The binder covers a mostly helical surface on a DUF3572 domain-containing protein from Alphaproteobacteria, where a patch of leucines, isoleucines and valine is bordered by polar and charged side chains. It is an 82-residue minibinder that meets this surface with two helices.

Target sequence: MKQEQAEVIALQAITFISSEERALHGFLAQSGAGIDDLQSNLTDPAFLAGILDFLLSDESALLVFCEQAEIEPQLIVSARRALPGAENLWDG

Starting binder: SIPKIKEIIKQLKDGIAHTKREKTGYINALKAFQELHKKHPGDHYIKARIEGKIITIQIANLLLSVASKRLARKQKELAAAQ

The two are predicted to dock like this:
């Protein structure tokens, strides 16, 4: 998967996360970003990778997102690998 | 490549359409909580739900702006490649 495709998937993921108020606040607190900074952060591949990391940390949220977005769950893992900070996330 | 550009365009279009549908739902939920607030003006839960929906709608608008700019760029790339 190319990085640009992975970034598009991450944009869909933050839309899903933002629909759940606690999840959104948890993500923003974890990332250190405020609402005012989201415009520039949503164009930063490293920030987008953090969105996928947050989603991948909660299997229930991941599966609900994948069903709603009609994306196979393995594509989320592939998307994360295509973004910054994915050193050795692949493991058997 | 032209097939990869077309794939990204489809993903962006689908994501924009999905976000617009969800935003409509968020706006309808906000209106419903605002009506409940009129009946229960001191209820902290209702007030928190309103604030949360306002934030969610703001984020949806930001995502639509970012995705629309990416879509326009990709459509220009496709036109130039053909």
């Amino acid at each position: 998967m190319k990085q640009e495709q992975a970034e598009v998937i991450a944009l869909q993921a933050i839309t899903f996360i933002s629909s759940e108020e606690r999840a959104l606040h948890g993500f923003l607190a974890q990332s250190g970003a405020g609402i005012d900074d989201l415009q520039s952060n949503l164009t930063d591949p490293a920030f987008l990778a953090g969105i996928l990391d947050f989603l991948l940390s909660d299997e229930s949220a991941l599966l609900v997102f994948c069903e709603q977005a009609e994306i196979e769950p393995q594509l989320i893992v592939s998307a994360r690998r295509a973004l910054p900070g994915a050193e050795n996330l692949w493991d058997g | 490549s032209i097939p990869k550009i077309k794939e990204i365009i489809k993903q962006l279009k689908d994501g924009i359409a999905h976000t617009k549908r969800e935003k409509t739902g968020y706006i309808n939920a906000l209106k419903a909580f605002q009506e409940l607030h009129k009946k229960h003006p001191g209820d902290h839960y209702i007030k928190a739900r309103i604030e949360g929906k306002i934030i969610t709608i703001q984020i949806a608008n930001l995502l639509l702006s970012v995705a629309s700019k990416r879509l326009a760029r990709k459509q220009k790339e496709l036109a130039a490649a053909q």

Nothing here is measured: all structures and binding effects are computational predictions. Each variant puts substitutions into the reference, meaning the best binder so far, and is compared with it.

## Variant 1: I8E and I59K

Together, I8E and I59K are predicted to make the binder bind far worse. In the starting design, I8 on the first helix rests against target E4 and Q5, while I59 on the second sits among target S18, L24 and L38. The variant cannot be placed reliably. A glutamate beside an acid and a lysine among leucines are both plausible causes.

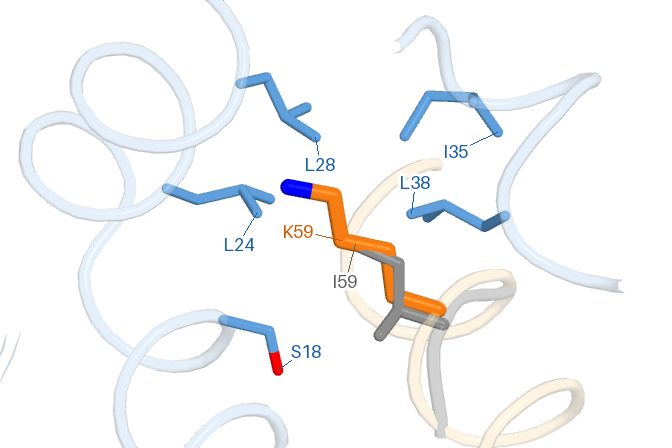
I59K with the variant laid onto the reference pose, showing the old side chain in gray, the new in orange, and target S18, L24, L28, I35 and L38 in blue. In every panel, a dashed line is a polar contact in that particular model; only those that persist from model to model count as bonds in the text.

## Variant 2: Y26E and R49Y

The pair Y26E and R49Y is computed to be roughly affinity-neutral. Binder Y26 leans on target S19, which the glutamate only grazes, and replacing R49 removes a salt bridge to target E21. Neither interaction seems essential, but with no gain the reference stays.

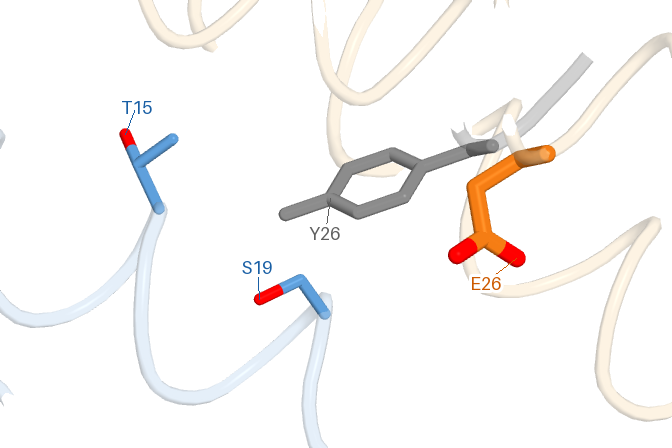
Y26E beside target T15 and S19.

## Variant 3: I59W and L62F

I59W with L62F leaves the modelled binder less sticky toward the target. Both original side chains touch target L38, and L62 also meets target Q39. No dependable binding arrangement emerges with the aromatics. They are still hydrophobic, so their bulk or shape is the likely problem.

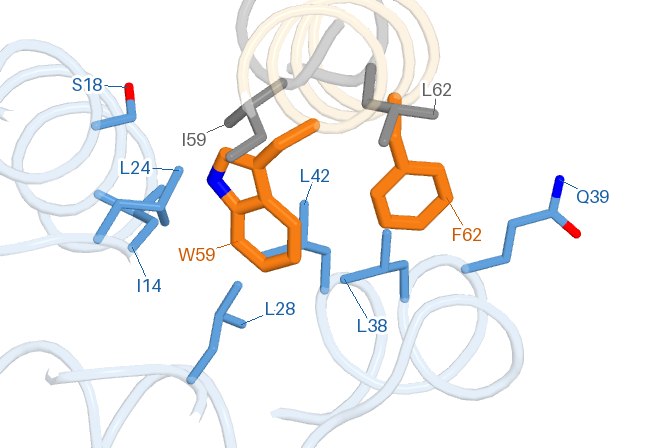
I59W and L62F with target I14, S18, L24, L28, L38, Q39 and L42.

## Variant 4: S65L

With S65L present, the binder's hold is expected to stay about the same. The serine has no consistent partner in this reference, and leucine only brushes target Q39, probably covering too little surface to matter.

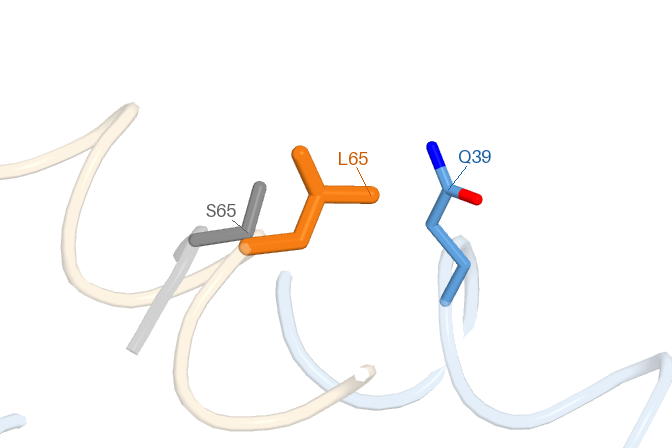
S65L near target Q39.

## Variant 5: I8Q and R49K

For I8Q and R49K, the predicted outcome is a loss of affinity. The substitutions alter the side chains that lie against target E4 and Q5 and pair with target E21, and the resulting pose is uncertain. Lysine keeps the charge, and variant 2 tolerates losing that salt bridge, so suspicion falls on I8Q, although it is not tested alone.

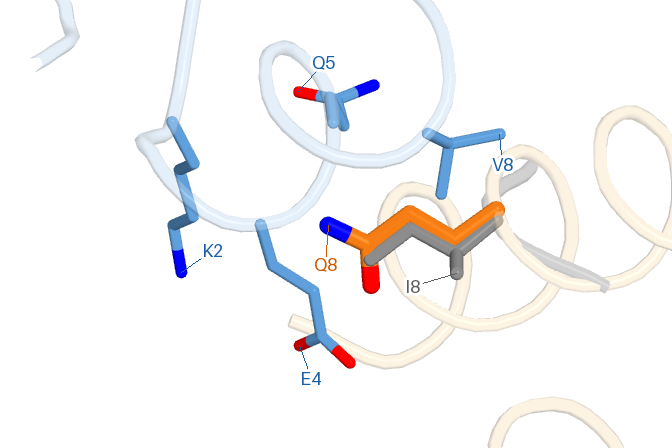
I8Q laid onto the reference pose, with target K2, E4, Q5 and V8.

## Variant 6: Q58F and V66G

Q58F and V66G make the binder bind far worse in the prediction. Binder Q58 only skims target I35, whereas V66 sits against target L11. The variant has no trustworthy pose to inspect. Glycine removes a hydrophobic side chain and tends to destabilize helices, which could explain the loss, but the new phenylalanine may contribute.

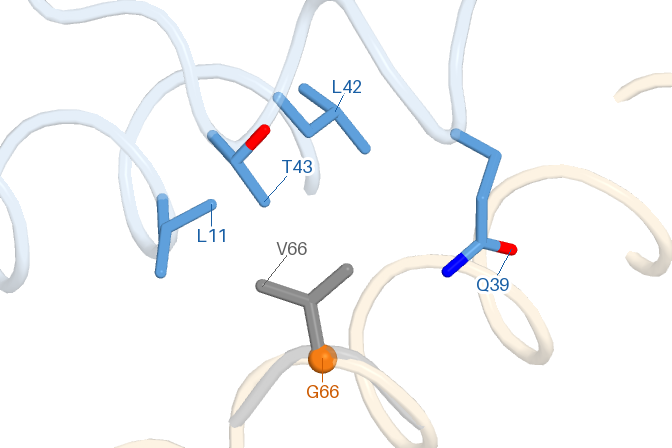
V66G laid onto the reference pose, with target L11, Q39, L42 and T43.

## Variant 7: A48E and K74T

The computation classes A48E with K74T as about affinity-neutral. The new glutamate lies near the like charge of target E21, and threonine gives up the salt bridge from K74 to target E4. The binder also shifts: its first helix loses some contacts, while its T56 and Q58 gain hydrogen bonds to target S18 and Q39. These changes may offset one another. The starting design remains the reference.

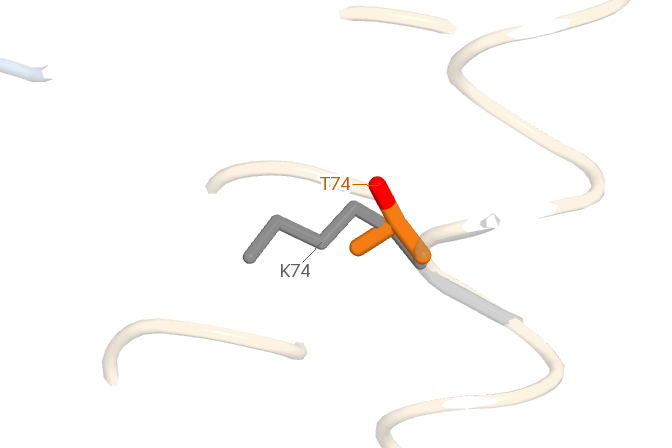
K74T with the old binder laid onto the new pose and no target residue close enough to draw.

## Variant 8: K4E and L62I

K4E and L62I render the binder far stickier in the model, and both are carried forward. Binder K4 hardly reaches target Q5, but glutamate here lies against target K2 and forms a salt bridge with it. Isoleucine at 62 keeps the contacts with target L38 and Q39, using a differently branched shape.

Elsewhere, binder S65 gains a hydrogen bond to target Q39, and V66 takes over from L63 in touching target L42. Hydrogen bonds from binder E7 to target Q5 and from binder T56 to the target S18 backbone disappear. The new charge pair, the repacking or both could drive the gain.

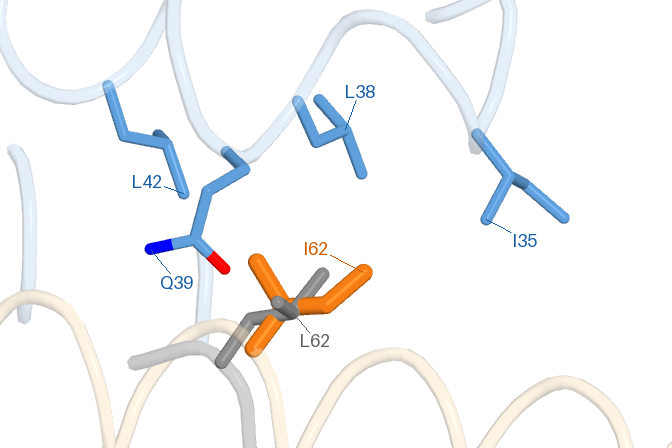
L62I among target I35, L38, Q39 and L42.

## Variant 9: L12I

Once L12I is in place, the binder's grip is predicted to loosen. Either side chain contacts target V8, and binder Q11 and T56 even gain hydrogen bonds to the target backbone. The contacts do not explain this loss.

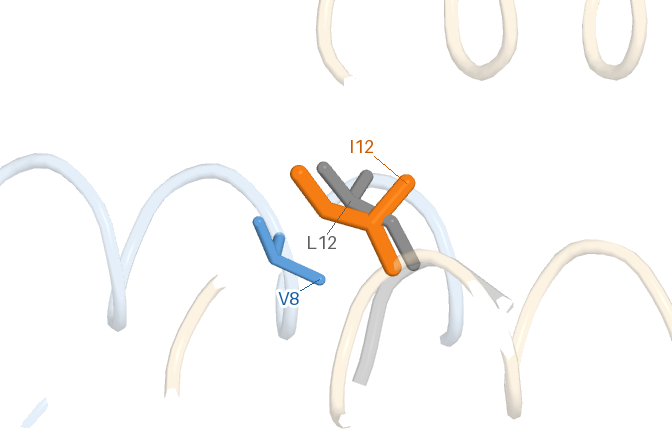
L12I against target V8.

## Variant 10: I59N and V66L

I59N with V66L brings a large predicted loss of affinity. In the reference, I59 nestles among target S18, L24, I35 and L38, and V66 touches target L42. The variant's placement is unresolved. Burying a polar amide in that largely hydrophobic site is probably costly, and the larger leucine might add crowding.

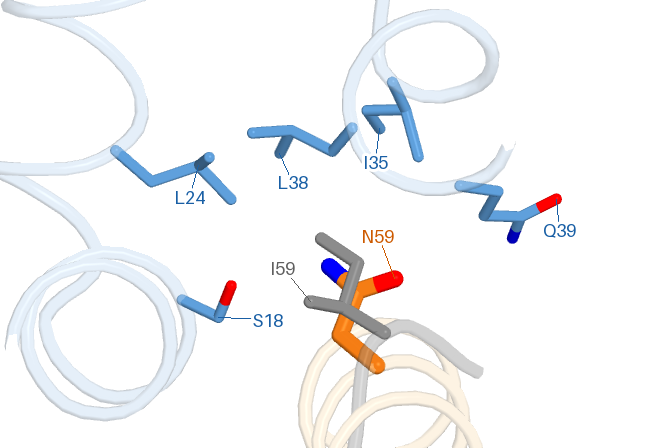
I59N with target S18, L24, I35, L38 and Q39.

## Variant 11: E4D and L63R

E4D and L63R are expected to make binding far worse. Aspartate shortens the binder side chain that reaches target K2, while arginine puts a long, charged group where L63 lies against target I14 and T15. No convincing complex results. The arginine looks the more disruptive change, but the effects cannot be separated.

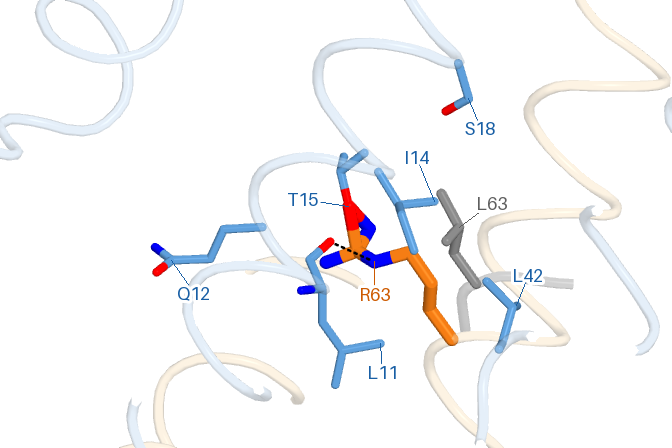
L63R with target L11, Q12, I14, T15, S18 and L42.

## Variant 12: A48L

A48L comes out as affinity-neutral in the prediction. Alanine makes only marginal contact with target E21, and leucine finds no lasting partner, which suggests that this position lies outside the working interface.

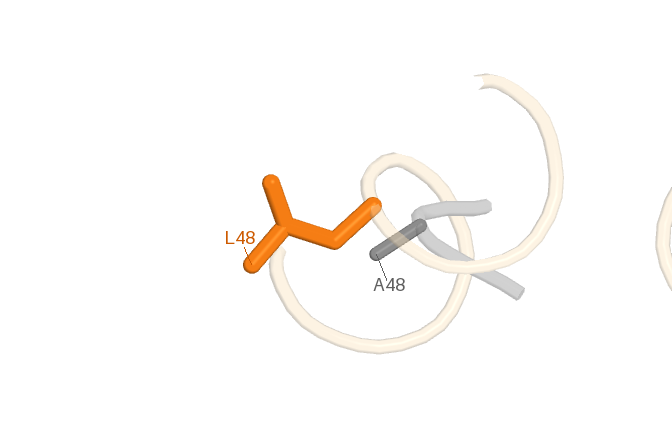
A48L, with no target residue near enough to draw.

## Variant 13: I62V

I62V leaves the modelled binder less sticky. Valine still meets target L38 and Q39, and binder R70 picks up a contact with target L11. Being one carbon smaller than isoleucine, valine probably fills the space less fully despite having the same neighbours.

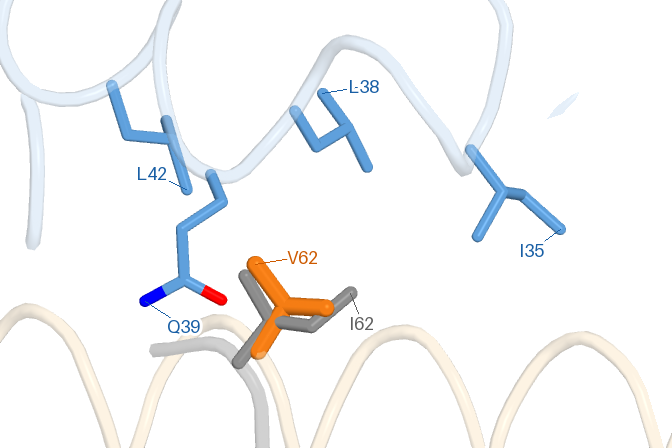
I62V among target I35, L38, Q39 and L42.

## Variant 14: R70Q

With R70Q, the binder's hold is predicted to loosen greatly. Arginine lies along target E7 and forms a salt bridge with it, while neutral glutamine only grazes target E7 and V8. Binder K74 also loses its packing against target E4. As a lone substitution, this is good evidence that the acidic site favors a positive charge at 70.

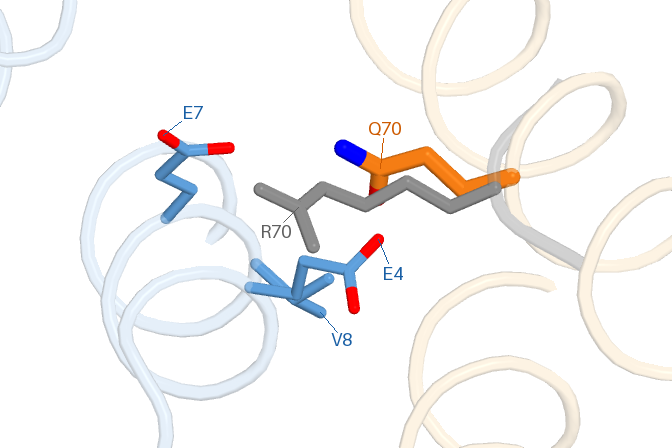
R70Q with the old binder laid onto the new pose, beside target E4, E7 and V8.

## Variant 15: I59V and R70K

For I59V and R70K, the prediction is a gain of affinity, making this the new reference. Valine stays against target S18, I35 and L38 but no longer reaches L24, and lysine preserves the salt bridge to target E7. Both keep the original chemistry in a smaller side chain. An easier fit is possible, though the contacts show no clear cause.

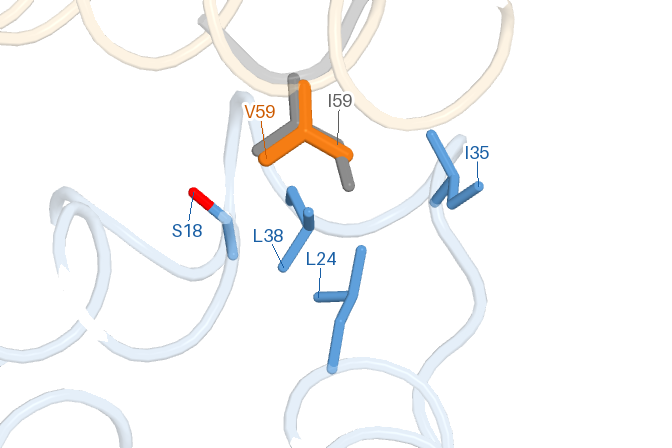
I59V among target S18, L24, I35 and L38.

## Variant 16: T19S

T19S makes little difference to predicted binding. Threonine and serine both just brush target T15, so the lost methyl group seems to do little. Binder V59 loses its contact with target S18 at no evident cost, and the reference keeps T19.

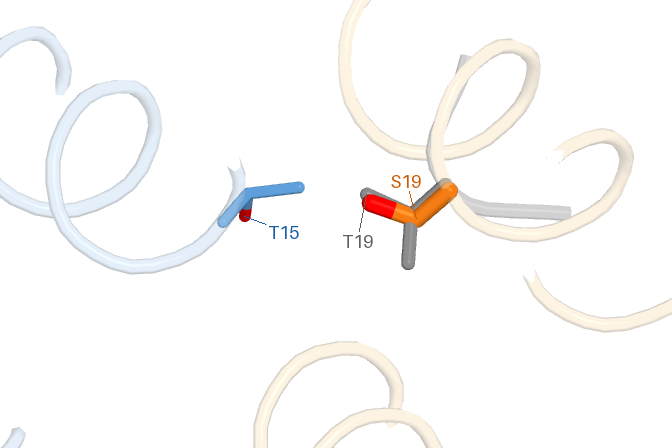
T19S near target T15.

## Variant 17: T56Q

T56Q is computed to be affinity-enhancing and joins the reference. Threonine makes only glancing contact with target S18 and E21, whereas glutamine hydrogen-bonds to the backbone of target S18 and S19. Its longer reach probably brings the amide within bonding distance, outweighing the lost contact between binder V59 and target S18.

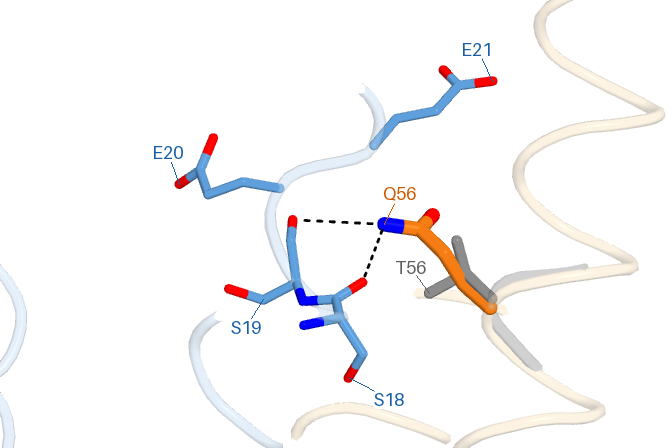
T56Q beside target S18, S19, E20 and E21.

## Variant 18: S65D and K70R

S65D and K70R leave the modelled binder about as sticky as before, and neither is kept. Aspartate maintains serine's hydrogen bond to target Q39. Arginine maintains the salt bridge to target E7, lying against that residue instead of target L11. Preserving both polar interactions may explain the tie.

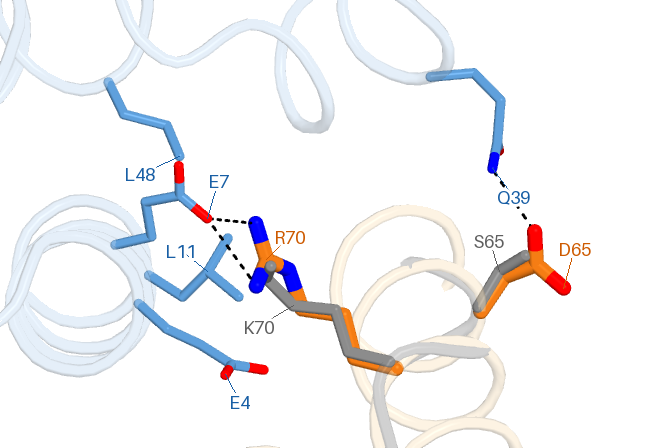
K70R and S65D with target E4, E7, L11, Q39 and L48.

## Variant 19: K70R

With K70R alone, the binder's grip is expected to hold steady, so lysine stays. The salt bridge to target E7 persists, and added contacts from binder I8 to target V8 and from V59 to target S18 bring no clear benefit. The two basic residues appear interchangeable. That hints that I59V supplies the gain in variant 15, although the binder now also carries Q56.

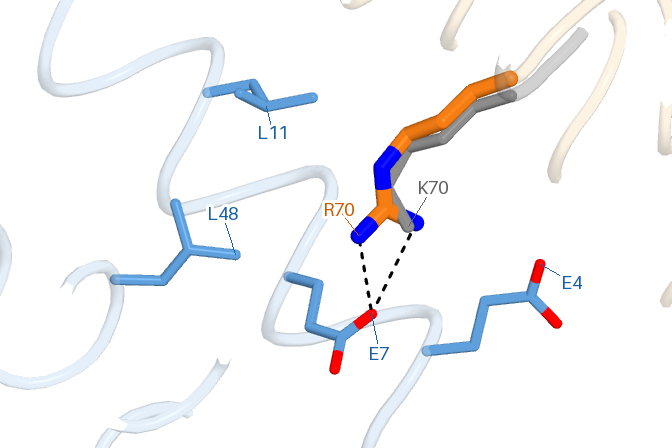
K70R with target E4, E7, L11 and L48.

## What the predictions favor

The best design overall is variant 17, which carries K4E, T56Q, I59V, L62I and R70K. It is predicted to bind far better than the start, with a confidently modelled interface.

Final sequence: SIPEIKEIIKQLKDGIAHTKREKTGYINALKAFQELHKKHPGDHYIKARIEGKIIQIQVANILLSVASKKLARKQKELAAAQ

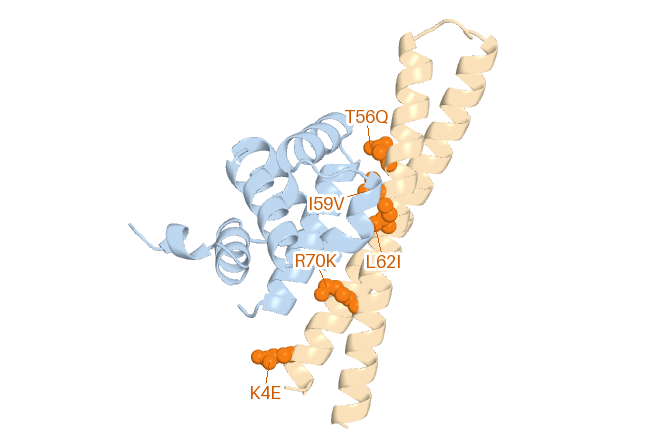
The final complex, with the target in pale blue, the binder in pale orange and side chains that differ from the start as orange spheres.

The predictions favor a core of modest-sized aliphatic side chains on the binder's second helix. V59 and I62 meet target L38, L63 meets target I14 and T15, and V66 meets target L11 and L42. Fit matters, with isoleucine preferred over valine at 62. Variants that put charge, an amide, aromatics or glycine into this core all fare worse, although each carries two substitutions.

Around the core, they favor matched polar partners: lysine or arginine at 70 for target E7, and glutamine at 56 for the backbone of target S18 and S19. Neutral glutamine at 70 is one to avoid. On the first helix, the best design has glutamate at 4 to pair with target K2, a benefit seen only together with L62I. It also keeps isoleucine at 8 and leucine, rather than isoleucine, at 12. Binder positions 19, 26, 48, 49, 65 and 74 look more forgiving, but no substitution tried there improves predicted binding.